# Binding a helical face of a TIGR01244 family phosphatase

The site on this Sphingomonadaceae phosphatase is chemically mixed: its mostly helical surface sets leucine, valine, isoleucine and proline among acidic side chains and an arginine. A binder has to cover the nonpolar groups without stranding the neighbouring charges away from water.

Target sequence: MPIKTLAPGIGVSGQVDAASIAAAKAAGFRTIINNRPDREEPGQLSSAELEAQARAAGFDYRHIPVAPGQYDDADIDRFCDAMGGCQGPALAFCKSGMRATSLWALSQAGKLPVDAILRQASACGYDLVPLIPQIEARAKRARD

Starting minibinder: QVDLRIYRITYTEKGKEKVMKIVFLNGKAYKVANVNGVWQVFKITVEEAEELVRTKGKAELLN

Folding the sequences together gives this model.
Amino acid sequence: MPIKTLAPGIGVSGQVDAASIAAAKAAGFRTIINNRPDREEPGQLSSAELEAQARAAGFDYRHIPVAPGQYDDADIDRFCDAMGGCQGPALAFCKSGMRATSLWALSQAGKLPVDAILRQASACGYDLVPLIPQIEARAKRARD
Amino acid sequence: QVDLRIYRITYTEKGKEKVMKIVFLNGKAYKVANVNGVWQVFKITVEEAEELVRTKGKAELLN
Repeated sequence: MPIKTLAPGIGVSGQVDAASIAAAKAAGFRTIINNRPDREEPGQLSSAELEAQARAAGFDYRHIPVAPGQYDDADIDRFCDAMGGCQGPALAFCKSGMRATSLWALSQAGKLPVDAILRQASACGYDLVPLIPQIEARAKRARD
Repeated sequence: QVDLRIYRITYTEKGKEKVMKIVFLNGKAYKVANVNGVWQVFKITVEEAEELVRTKGKAELLN
């Protein structure tokens, strides 16, 4: 499960398991943000089980579950709070990393230019061009 | 290595000034346009995207 550095202080990955927690700690991460709803797949480690393991390993832990493509302002705000209010660096994950990367992109709306957001996501393998209207709308609300 | 180009195209439709964006990202192309008040993203061919940038209206590279 590769961890991809999205920006200073935040990495993204697909599903995290017990071995992933050890690797994340060795890589210097201090917070895990779980963006995956429980029971998306048979055998999926629940957020509660993962939180127990993460906290035992010394991580801060946040569960901000989102369905693919469904990112409301409350979830984006919680993602912002997790990045700013927990021990850094943060590792955010979902099934493939796409939802975690999308929430990061939306959290950066109005703070980074859209092209910078797209480049950083694309360098990690995530094409966020379909998210442009949502990024721009959130950036506009931040200016208004 | 990320190859990203974003163009804004300003054009006239039915006497009204309109804007769309054309995005090239790593060999793929997209049109971002307002359809009935809603901004939507359409995956298009690179050839279609290049034609729009060349001919649709006034194109400006944003990045």

All structures and binding effects here come from computation, not measurement. The binder has 63 residues, so any residue numbered above 100 is the target's. Each step edits the reference, the best design so far, and its edits are dropped unless the variant becomes the new reference.

## Step 1: p.Lys21Thr/p.Trp39Glu

Binder Lys21, on strand 2, forms a salt bridge with target Glu136, while Trp39, on strand 4, rests against Pro133. Predicted binding after these edits is far better than that of the starting design, and the variant becomes the reference. Thr21 has no steady partner, and Glu39 still touches Pro133. Losing a salt bridge does not explain a gain, and neither edit can be credited alone.

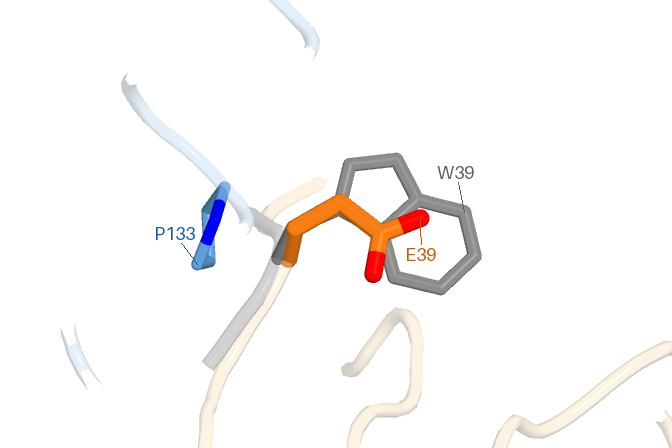
The p.Trp39Glu edit beside target Pro133, with the old side chain gray, the new one orange and the target blue. Each close-up shows one of several predicted models, with close polar atoms joined by dashes; some don't hold up in repeat predictions, and the text doesn't count them.

## Step 2: p.Val2Leu/p.Ile6Leu

Binder Val2, in the N-terminal loop, touches target Arg119, Ser122 and Ala123 and makes a backbone hydrogen bond to Arg119. Ile6, on strand 1, meets Asp115. For this variant, predicted affinity declines sharply. Leu6 keeps Asp115 and adds Leu118, but Leu2 loses its hold, suggesting that the longer side chain fits poorly.

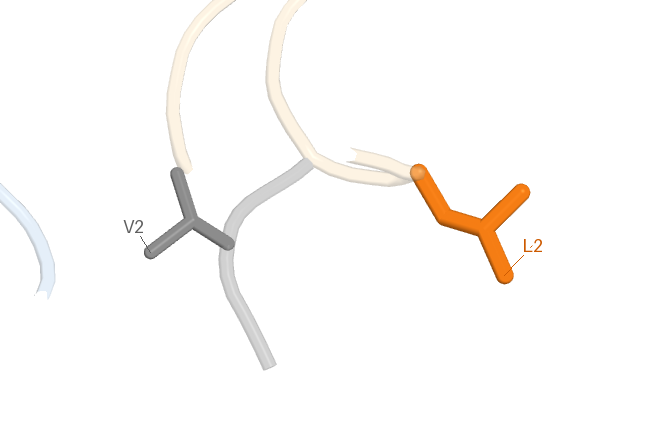
The p.Val2Leu edit, with the old binder overlaid on the new pose and no target residue near enough to draw.

## Step 3: p.Val2Leu/p.Glu39Asp

Val2 lies along the target's Arg119 helix, and Glu39 reaches Pro133. With leucine and aspartate in place, modelled binding falls steeply. The binder has no reliable placement. Leucine at position 2 is common to both declines, though never tested alone.

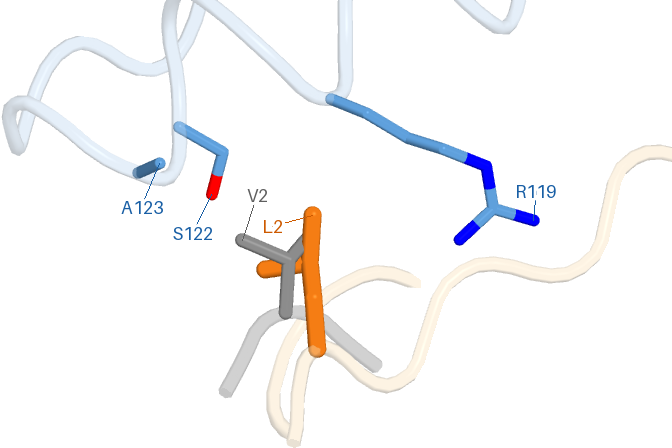
The p.Val2Leu edit with target Arg119, Ser122 and Ala123.

## Step 4: p.Val2Pro/p.Glu39Ile

The same binder residues change, Val2 beside target Arg119 and Glu39 beside Pro133. The pair is expected to lower affinity greatly. Where the binder sits becomes uncertain. Proline restricts the backbone and lacks an amide hydrogen, which could disturb the loop's hydrogen bonding.

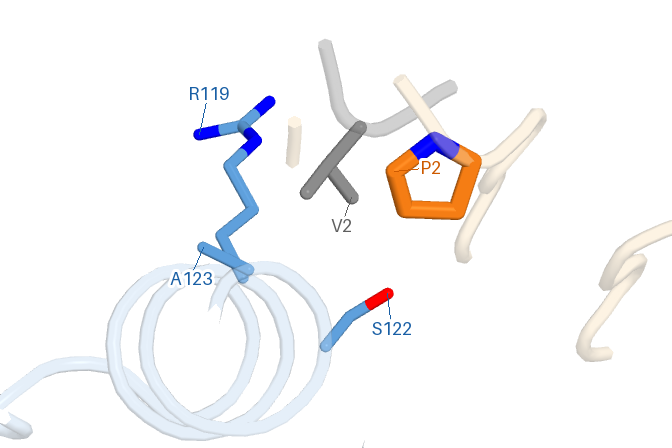
The p.Val2Pro edit with target Arg119, Ser122 and Ala123.

## Step 5: p.Val2Tyr/p.Val41Ile

Val2 nestles against target Arg119, Ser122 and Ala123, while Val41, on strand 4, covers Pro130 and Pro133. With both enlarged, the binder is predicted to bind much worse. No dependable complex emerges, and either side chain may crowd a surface that accommodates valine.

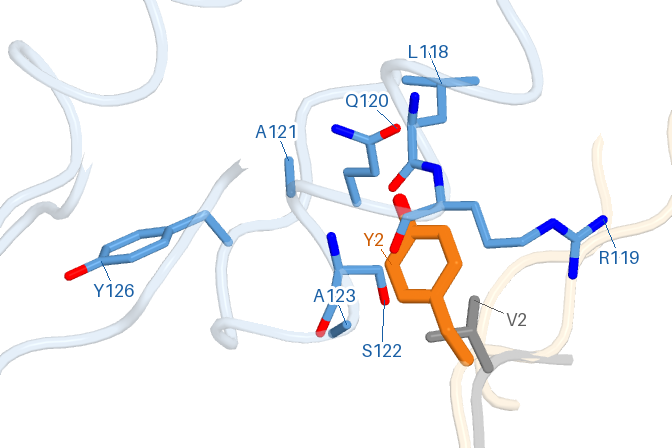
The p.Val2Tyr variant overlaid on the earlier pose, near target residues including Arg119, Ser122, Ala123 and Tyr126.

## Step 6: p.Tyr30Met/p.Asn63Ser

Binder Tyr30, on strand 3, hydrogen-bonds to target Asp127 and touches Val129. The terminal Asn63 meets Asp115. With these edits, computed affinity falls a long way. The binding arrangement is unresolved. Methionine cannot replace the hydroxyl's bond to Asp127, a possible cause, though the shorter Ser63 may contribute.

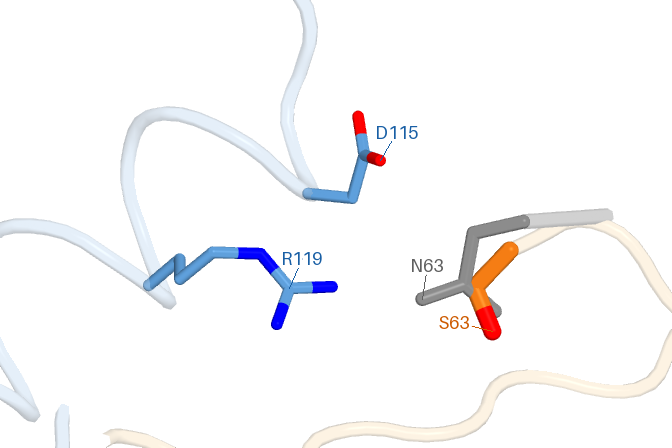
The p.Asn63Ser variant overlaid on the earlier pose, with target Asp115 and Arg119.

## Step 7: p.Tyr30Arg/p.Glu39Trp

Tyr30 spans target Asp127 and Val129, and Glu39 lies against Pro133. Predicted binding after these edits is better than that of the reference, which this variant replaces.

Arg30 forms a salt bridge with Asp127 and keeps Val129, probably because arginine offers both a charged tip and a nonpolar stem. The restored Trp39 meets Pro133, and aromatic rings generally suit proline. Elsewhere, binder Arg8 pairs with Glu136, Ile6 reaches Val114 and Thr21 reaches Ile132, while Leu25 slips from Val129 and Val41 from Pro133. The gain belongs to the two edits together.

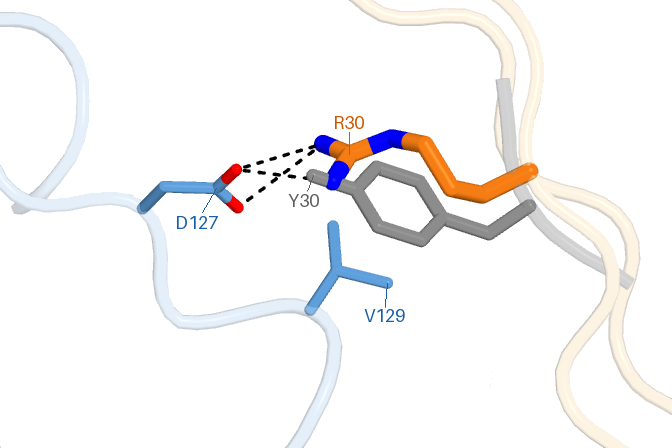
The p.Tyr30Arg edit with target Asp127 and Val129.

## Step 8: p.Ile6Val/p.Arg30Asn

Ile6 touches target Val114 and Asp115, and Arg30 bridges to Asp127. For this variant, predicted affinity declines steeply. The binder cannot be placed with confidence. Both side chains shrink, and asparagine probably lacks the reach, as well as the charge, to stand in for arginine.

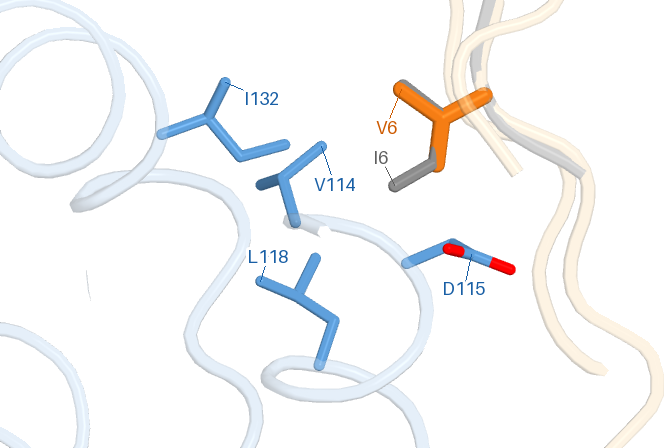
The p.Ile6Val variant overlaid on the earlier pose, with target Val114, Asp115, Leu118 and Ile132.

## Step 9: p.Val19Thr/p.Leu61Lys

Neither Val19, on strand 2, nor Leu61, on strand 5, touches the target steadily. With threonine and lysine in place, modelled binding stays about level, and the reference is kept. Neither new residue finds a partner. Binder Ile6 loses Val114 and Thr21 loses Ile132, so those contacts appear dispensable.

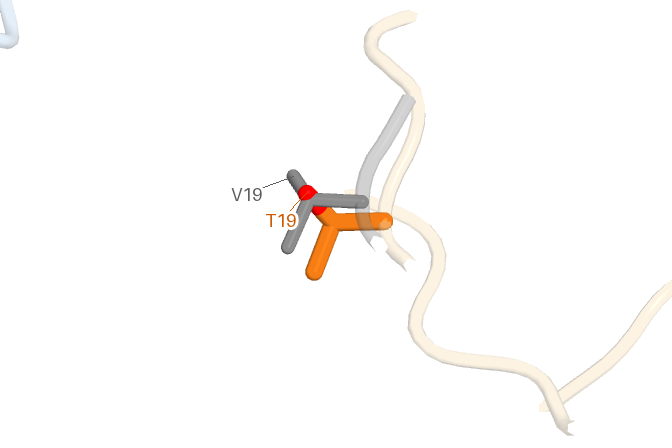
The p.Val19Thr edit, with no target residue near enough to draw.

## Step 10: p.Leu25Met/p.Arg30Asn

Leu25, on strand 2, only grazes target Ser122, Asp127 and Val129, while Arg30 engages the last two. These edits are expected to lower affinity substantially. No trustworthy pose results. Asn30 recurs from step 8, making the lost salt bridge a likely factor.

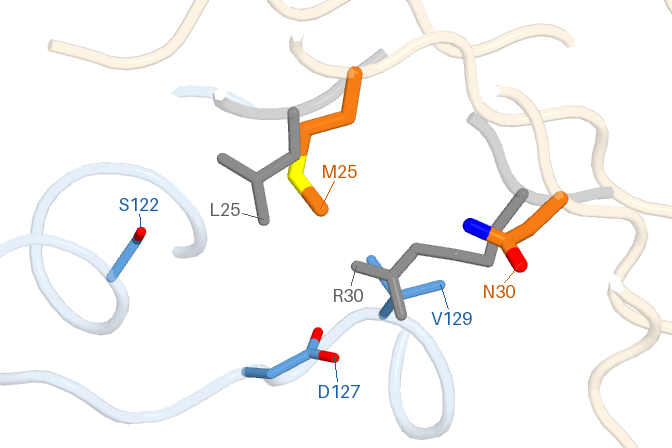
The p.Leu25Met/p.Arg30Asn edits with target Ser122, Asp127 and Val129.

## Step 11: p.Arg8Ala/p.Leu25Asp

Arg8, on strand 1, pairs with target Glu136, and Leu25 brushes Ser122, Asp127 and Val129. With both replaced, the binder is predicted to bind worse. Neither new residue holds a contact, and Val2 loses its packing, although binder Ile6, Val32 and Leu62 pick up Ile132, Val129 and Glu136 respectively. Repulsion between Asp25 and target Asp127 may compound the lost salt bridge.

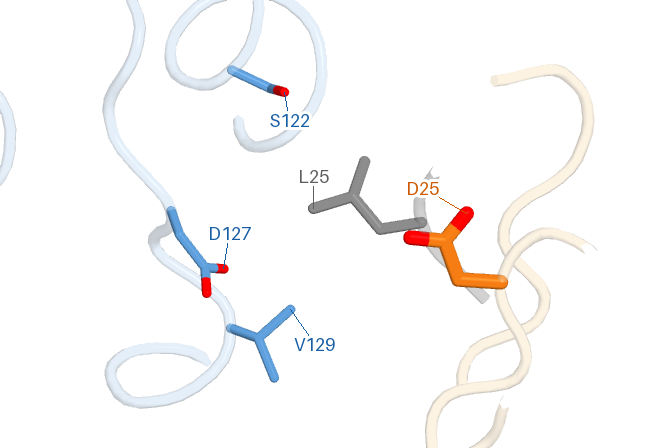
The p.Leu25Asp edit with target Ser122, Asp127 and Val129.

## Step 12: p.Leu4Asp/p.Thr21Val

Leu4, on strand 1, lies against target Asp115, Leu118 and Arg119, with a backbone hydrogen bond to Arg119. Thr21 touches Ile132. With these edits, computed affinity falls sharply.

Val21 keeps Ile132, which Ile6 also reaches, but Asp4 disengages and Val2 loses Arg119 and Ser122. Binder Arg8 ends up near the like charges of Lys140 and Arg143. A carboxylate beside Leu118 and Asp115 probably dislodges the binder's N-terminal end.

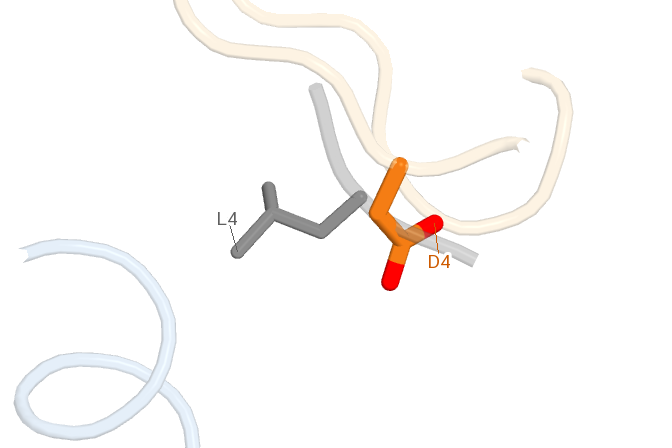
The p.Leu4Asp edit, with the old binder overlaid on the new pose and no target residue near enough to draw.

## Step 13: p.Arg30Leu/p.Leu62Phe

Arg30 holds target Asp127 and Val129, and Leu62, in the C-terminal loop, touches Val114. Predicted binding after these edits is far worse than that of the reference. The pose is indeterminate. Leucine might suit Val129 but offers Asp127 nothing, and the bulk of Phe62 could also matter.

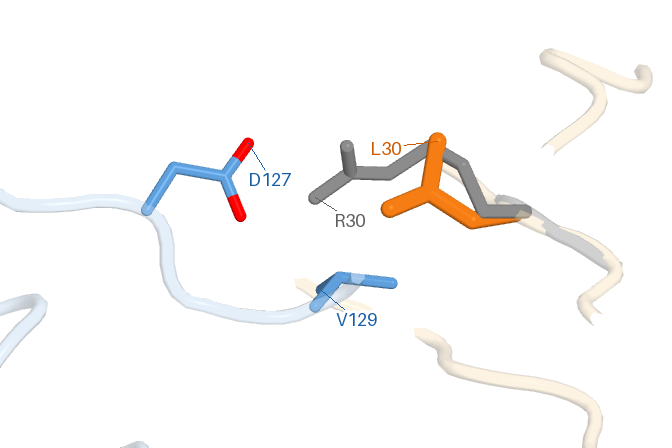
The p.Arg30Leu variant overlaid on the earlier pose, with target Asp127 and Val129.

## Step 14: p.Val19Thr/p.Thr21Lys

Val19 has no steady partner, and Thr21 touches target Ile132. For this variant, predicted affinity improves, and it becomes the reference.

Lys21 takes over the Glu136 salt bridge from Arg8, while Thr19 stays off the target. Leu25 settles against Asp127 and Val129, and Val41 regains Pro133, though Ile6 loses Val114 and Val32 loses Pro133. Lysine is the likelier contributor, but step 1 gained while removing it, so its value may depend on the surrounding residues.

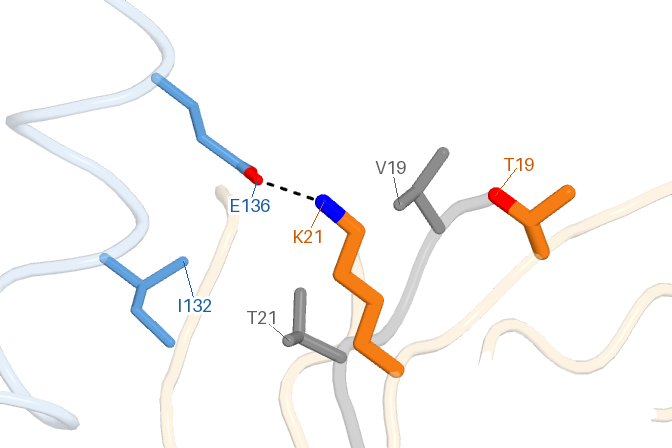
The p.Val19Thr/p.Thr21Lys edits with target Ile132 and Glu136.

## Step 15: p.Lys21Asn/p.Arg30Tyr

Lys21 and Arg30 pair with target Glu136 and Asp127 respectively. With asparagine and tyrosine in place, modelled binding falls heavily. The binder has no well-defined position. Removing both salt bridges may be responsible, yet the step 1 design had neither, so the explanation is incomplete.

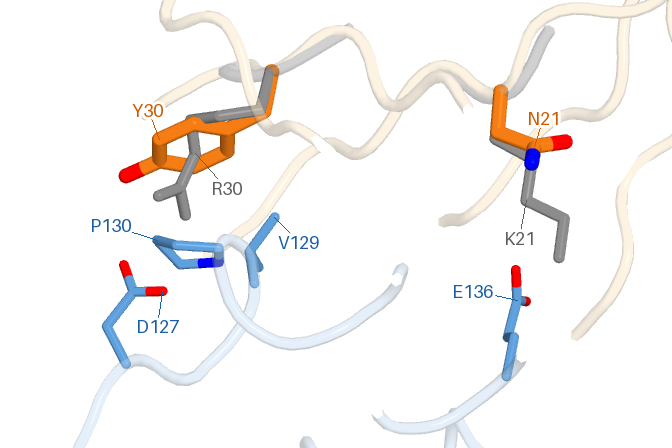
The p.Lys21Asn/p.Arg30Tyr variant overlaid on the earlier pose, with target Asp127, Val129, Pro130 and Glu136.

## Step 16: p.Leu4Met/p.Arg30His

Leu4 covers target Asp115, Leu118 and Arg119, and Arg30 spans Asp127 and Val129. These edits are expected to lower affinity greatly. Met4 keeps the same neighbours but not the backbone hydrogen bond. His30, shorter and mostly neutral, keeps only Val129. Both lost polar contacts may count.

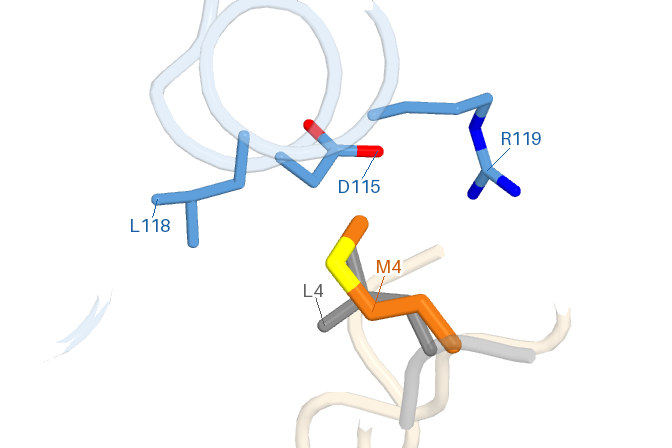
The p.Leu4Met edit with target Asp115, Leu118 and Arg119.

## The resulting design

The step 14 variant is the best overall, with a confidently modelled interface and far better predicted binding than the start. Positions 21 and 39 have reverted, leaving p.Val19Thr/p.Tyr30Arg as the net change.

Final sequence: QVDLRIYRITYTEKGKEKTMKIVFLNGKARKVANVNGVWQVFKITVEEAEELVRTKGKAELLN

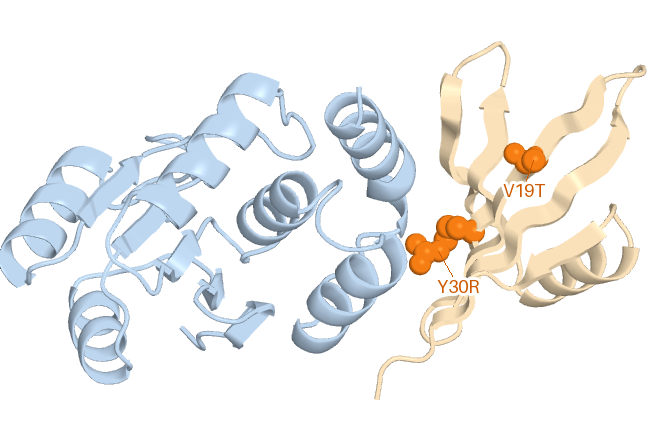
The final complex, with the target pale blue, the binder pale orange and side chains that differ from the start as orange spheres.

## What this target wants

Every step changes two residues, so single-position preferences are inferences. The predictions favor a compact valine at binder position 2 and leucine at 4, both with backbone hydrogen bonds to target Arg119. They also favor long, positive side chains facing the target's acids: Arg30, joined by Lys28, at Asp127 and, less consistently, Lys21 at Glu136.

Nonpolar side chains cover the ground between. Val23 and Leu25 meet target Val129, Val32 meets Ile132, and Val41 spans Pro130 and Pro133. Trp39 also meets Pro133, though glutamate is tolerated there. Asn26 adds a hydrogen bond to Ser122.

The predictions argue against larger residues or proline at position 2, acids at 4 or 25, and trading Arg30 for an uncharged side chain. Positions 19 and 61 lie off the interface and appear to accept polar residues.